Q: The target is an ester cyclase from Halobacteria, with this sequence: MASASTTRANKELVRRFANEFVNESNYDTAREFLDVDIIDSTPLGETTGREAVVETTKELRTAFPDFVVTPEETVAEKDTVVVRMTQRGTHEGVFMGHEASGNAFEIEAMAFLRLEDGKIAERRVRPDVLGMLRQLGITTLPIA

The starting minibinder is: DEDEDEDEDEDEDDFDKPKDFFEYAYLLQKQLILELLKEFKEKNYKKALIEIAQNQLNIDIKTYEEYKKKKKKK

Backbone model:
């Protein structure tokens, strides 16, 4: 059963992951934070594996070089951390088949993270998709 | 009346097709959050976690309602 020290450690690990891996683009830290078989789910689909998360994060960073996640509220229980956050970026590369528009976005999002043996084993990111698409001016689904 | 009334008719023609992209994005996101809420309740997670997911659902609903309201008004 998870203890107070375990939930505190899980919250700290998720905060470090957001800062080091995501915001600072330090992909060398992937083995420290991500389980090798991590299941990662976003509105764009689900991936399995640490390397897939690294690849999709690099693609996001290419589309939004200034992408940043700001945790606003973090709650931990058992092996789970749930985060409410602000996500922002400027559309400077191809995203969902759309050329850079120069439009910026700022949205509310949440993430569910399940930790196992001190690593993230499952992540589900649920952003304000409609808000983001409207702010970026994206009106069509990706073809492929 | 206005072009926006005609757009509203187009919104109801065929929901499963991509001509109303924003409604599709809203319903997809709504489904994903409802699945999280169902899981949290089935596993007896504390109210604090449920409230974060509920807050995100409320944001999606509000954003979509604002979209529909502006679509009707010129």

A: All structures and binding changes here are a model's predictions, not experimental observations.

Q: What does the binder change Q56V do?

A: It is predicted to bind far worse than the reference, for now the starting design. Q56 hydrogen-bonds to the backbone of target E108 and rests against A109 and M110. Valine's side chain cannot make that bond, which may be why no reliable complex emerges.

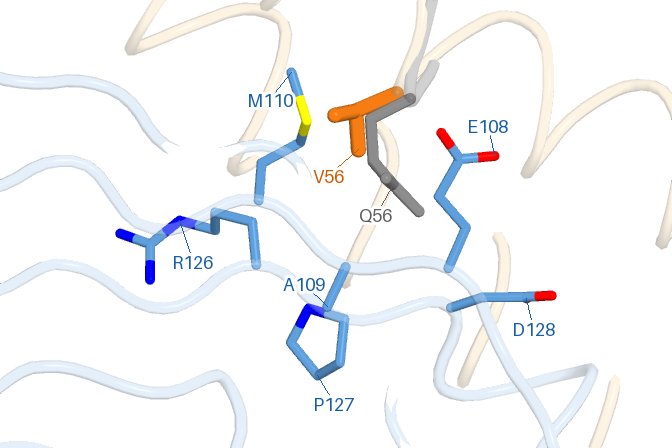
Q56V near target E108, A109 and M110, with the old side chain gray, the new one orange and target residues blue. These views use one predicted model apiece and draw its polar contacts as dashes; the description keeps to bonds found in a majority of the models.

Q: What about I52Q?

A: Predicted binding is much worse. I52 nestles among target E73, V75, V82, R84 and M110. The variant's placement is uncertain, but a polar amide probably suits the valines and methionine poorly.

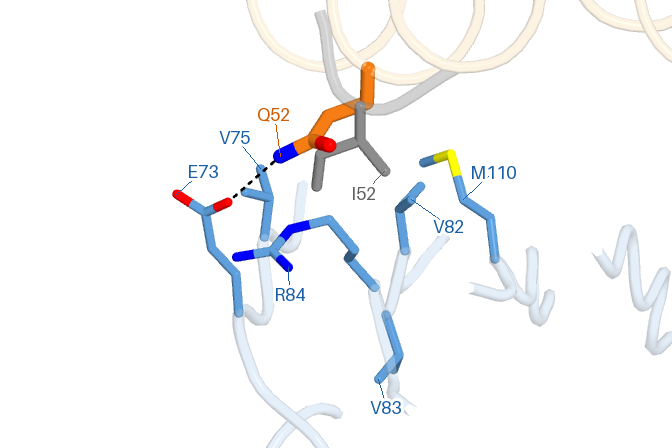
I52Q with target E73, V75, V82, R84 and M110.

Q: And L32I?

A: It is predicted to bind far worse. L32 lies against target P43 and R126. Isoleucine is equally greasy but branches nearer the backbone, so shape may matter, though there is no dependable pose to confirm it.

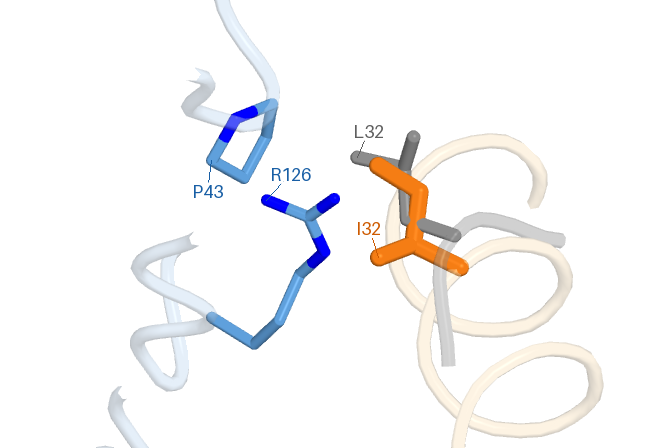
L32I beside target P43 and R126.

Q: How does N44E fare?

A: Much worse, by prediction. N44, in a binder loop, only grazes target E77, and the variant has no convincing pose. Repulsion between the glutamates or a disturbed loop is possible, but so faint a contact hardly explains the loss.

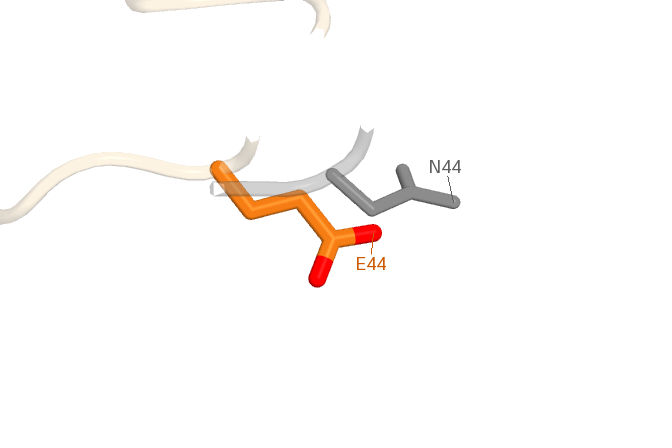
N44E, with no target residue close enough to draw.

Q: What happens with E39Q?

A: The design is predicted to bind far worse. E39 forms a salt bridge with target R124. Glutamine keeps the size but drops the charge, and the complex becomes uncertain, suggesting that the charge pairing matters.

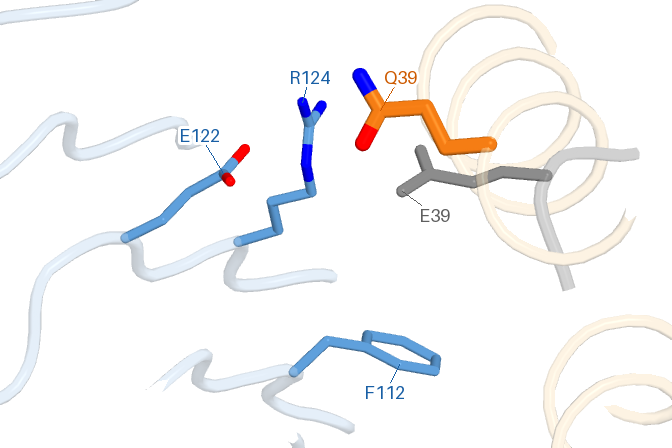
E39Q near target F112, E122 and R124.

Q: What does the T63L step give?

A: Much worse predicted binding. T63 touches target L130. Leucine might seem a natural partner, yet it yields no trustworthy pose, perhaps because it is too bulky here.

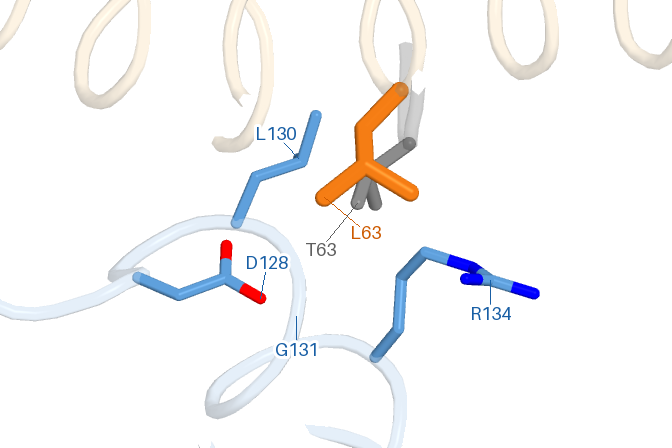
T63L with target D128, L130, G131 and R134.

Q: Back at position 52, what about I52M?

A: This is also predicted to bind far worse, with no clear placement. Methionine is hydrophobic, so polarity alone cannot explain both results. Like glutamine, it is longer and more flexible than isoleucine, whose compact shape probably fits better among target V75, V82 and M110.

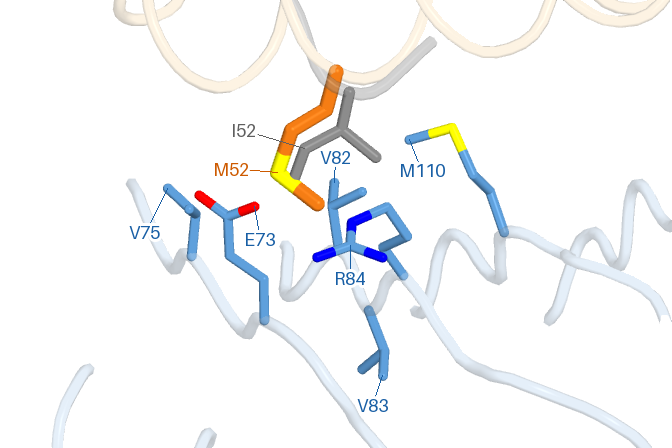
I52M with target V75, V82, R84 and M110.

Q: And Q29L?

A: Predicted binding becomes much worse. Q29 sits against target R126 and V129 and hydrogen-bonds to the backbone of P127. Leucine cannot supply that polar contact, a plausible reason why the model finds no firm pose.

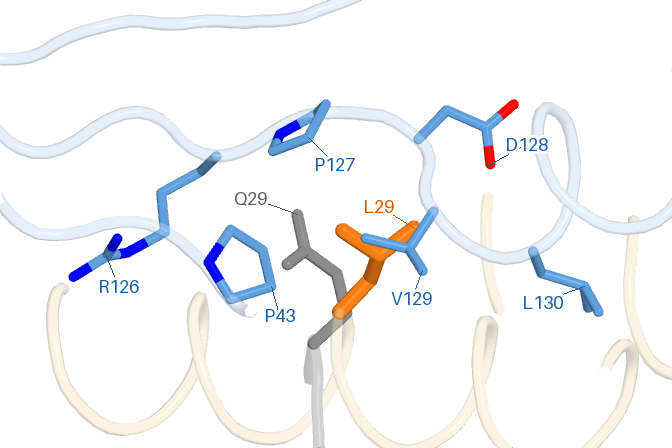
Q29L, laid onto the earlier design's pose, near target R126, P127 and V129.

Q: How about L36N?

A: It is predicted to bind far worse. L36 meets target M110, F112 and R124. The new arrangement is unresolved, but a smaller, polar asparagine would presumably cover this largely oily patch poorly.

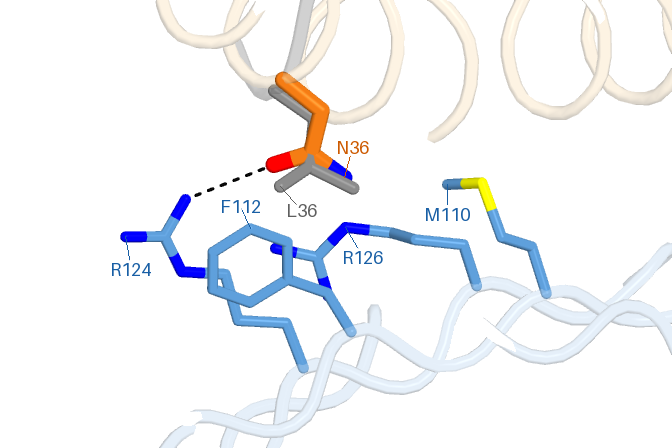
L36N with target M110, F112 and R124.

Q: What does I59F do?

A: The prediction is much worse binding. I59 leans on target E108 and D128. A rigid aromatic ring may not fit beside these acidic residues, although no credible pose is available to show a clash.

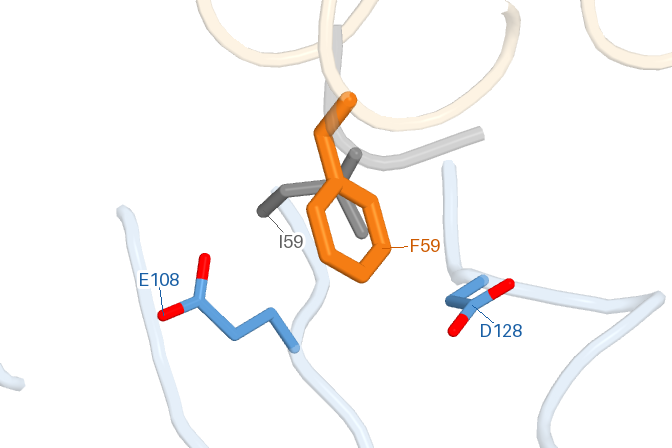
I59F beside target E108 and D128.

Q: Returning to position 56, how does Q56I fare?

A: It too is predicted to bind far worse, without a reliable complex. Isoleucine, like valine, loses the hydrogen bond to the backbone of target E108. Both also branch close to the backbone, so lost bonding and altered shape cannot be separated.

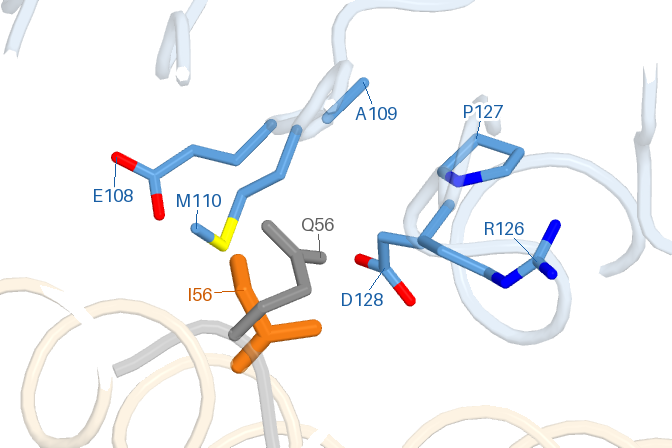
Q56I near target E108, A109 and M110.

Q: What about Y26T?

A: Binding is predicted to be much worse, and the pose becomes doubtful. Y26 only brushes target L130, so its contacts do not explain this. Threonine might weaken the binder's own helix.

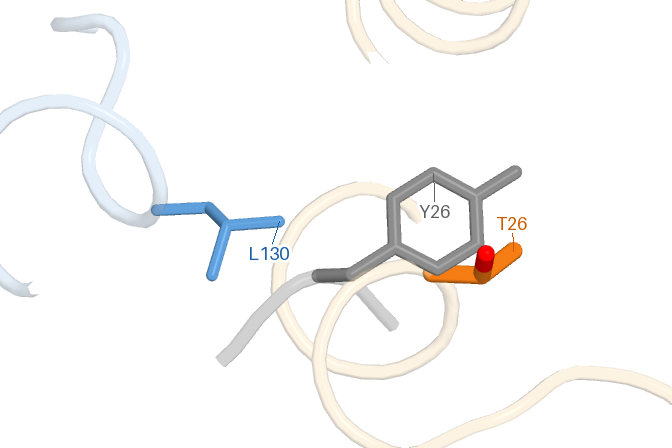
Y26T, laid onto the earlier design's pose, with target L130.

Q: And D60L?

A: It is predicted to bind better and becomes the reference. D60 holds a negative charge close to target D128, which is also negative. Leucine removes that likely repulsion and settles against target L130. This step alone cannot tell which effect counts more.

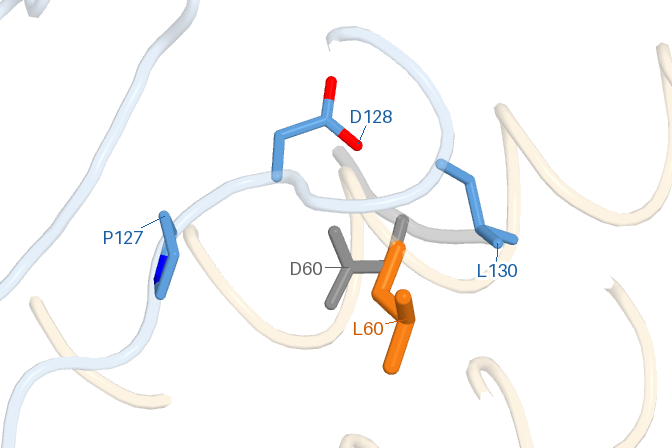
D60L with target P127, D128 and L130.

Q: What does L49M do on that background?

A: Predicted binding is better again, so the reference now carries both changes. L49 contacts target V75, E77 and V82; methionine keeps these and also reaches A76 and T80. Binder K46 gains a hydrogen bond to the backbone of A76, while binder Y45 loses touch with E77 and binder I52 with V75. The flexible side chain may follow this strand surface more closely.

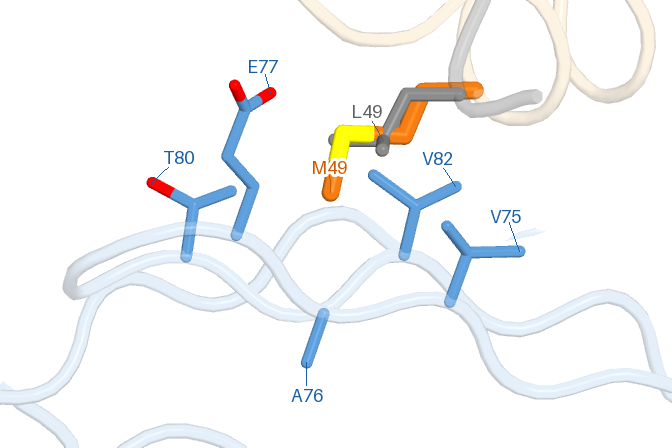
L49M with target V75, A76, E77, T80 and V82.

Q: How about E42K?

A: It is predicted to bind about the same, so the reference stands. Neither residue makes lasting contact with the target, which probably explains why reversing the charge matters little.

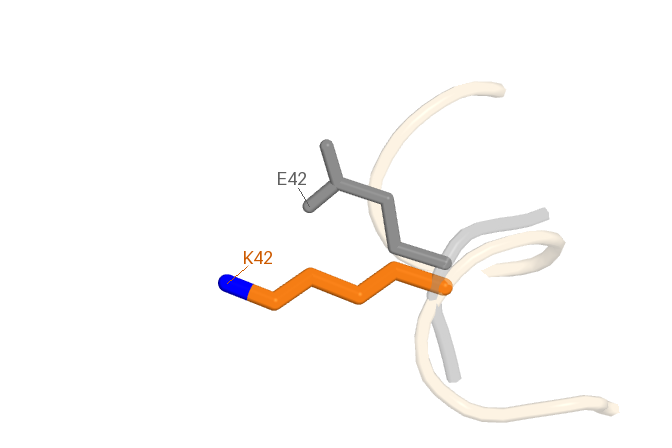
E42K, with no target residue close enough to draw.

Q: And D20N?

A: Predicted binding is essentially unchanged, and the change is not kept. Neither aspartate nor asparagine steadily engages the target from this loop position, so the charge seems dispensable.

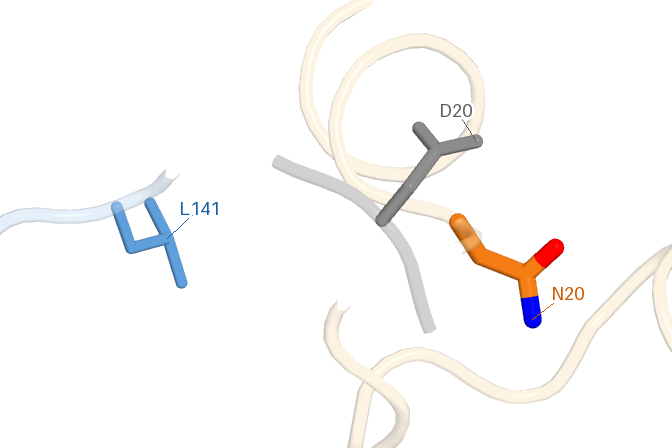
D20N near target L141.

Q: What happens with L60A?

A: It is predicted to bind about as well as the reference, which keeps leucine. Alanine gives up the contact with target L130. Elsewhere, binder Q29 leaves P43, meets D128 and hydrogen-bonds to the backbones of V129 and L130, while binder F21 loses M96 and binder Y26 loses L130. The gain from D60L therefore probably comes mainly from removing the charge, though the new Q29 bonds may be compensating.

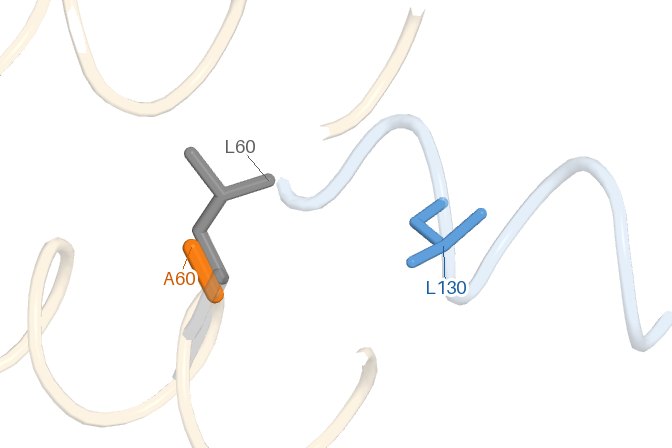
L60A beside target L130.

Q: Which design is best overall?

A: The one carrying D60L and L49M, which has a confidently modelled interface and is predicted to bind better than the start: DEDEDEDEDEDEDDFDKPKDFFEYAYLLQKQLILELLKEFKEKNYKKAMIEIAQNQLNILIKTYEEYKKKKKKK

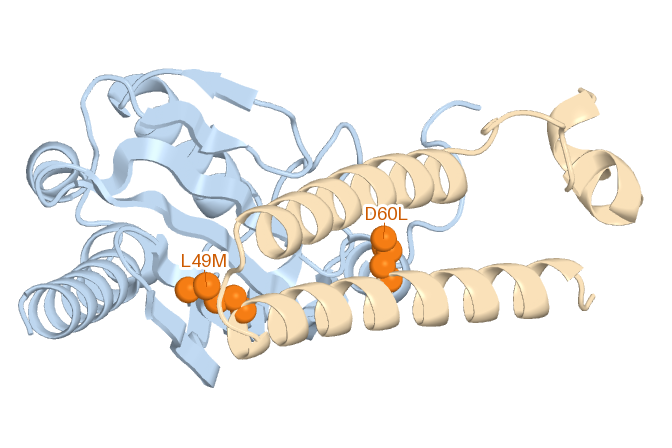
The final complex, with the target pale blue, the binder pale orange and side chains that differ from the start as orange spheres.

Q: What does this target want from a binder?

A: The predictions favor closely fitted hydrophobic side chains over the target's strands: methionine at binder position 49 across V75 to V82, isoleucine at 52 against V82 and M110, and leucine at 36 against M110 and F112. Binder L32, I59 and T63 also seem to need their particular shapes. Binder F21 and F22 cover the region around target L133, though no step tests them.

Among polar residues, the predictions favor glutamine at binder position 56 for the backbone of target E108, and glutamate at 39 for target R124. Glutamine is also preferred to leucine at 29, although its partners shift between designs. Position 60 does best uncharged, with leucine or alanine, while 20 and 42 tolerate the changes tried.

The things to avoid are a negative charge at 60 beside target D128, greasy replacements for those glutamines, and polar residues at 36 or 52. Even similar-looking swaps can be costly in these predictions, as can changes at lightly touching positions such as binder Y26 and N44.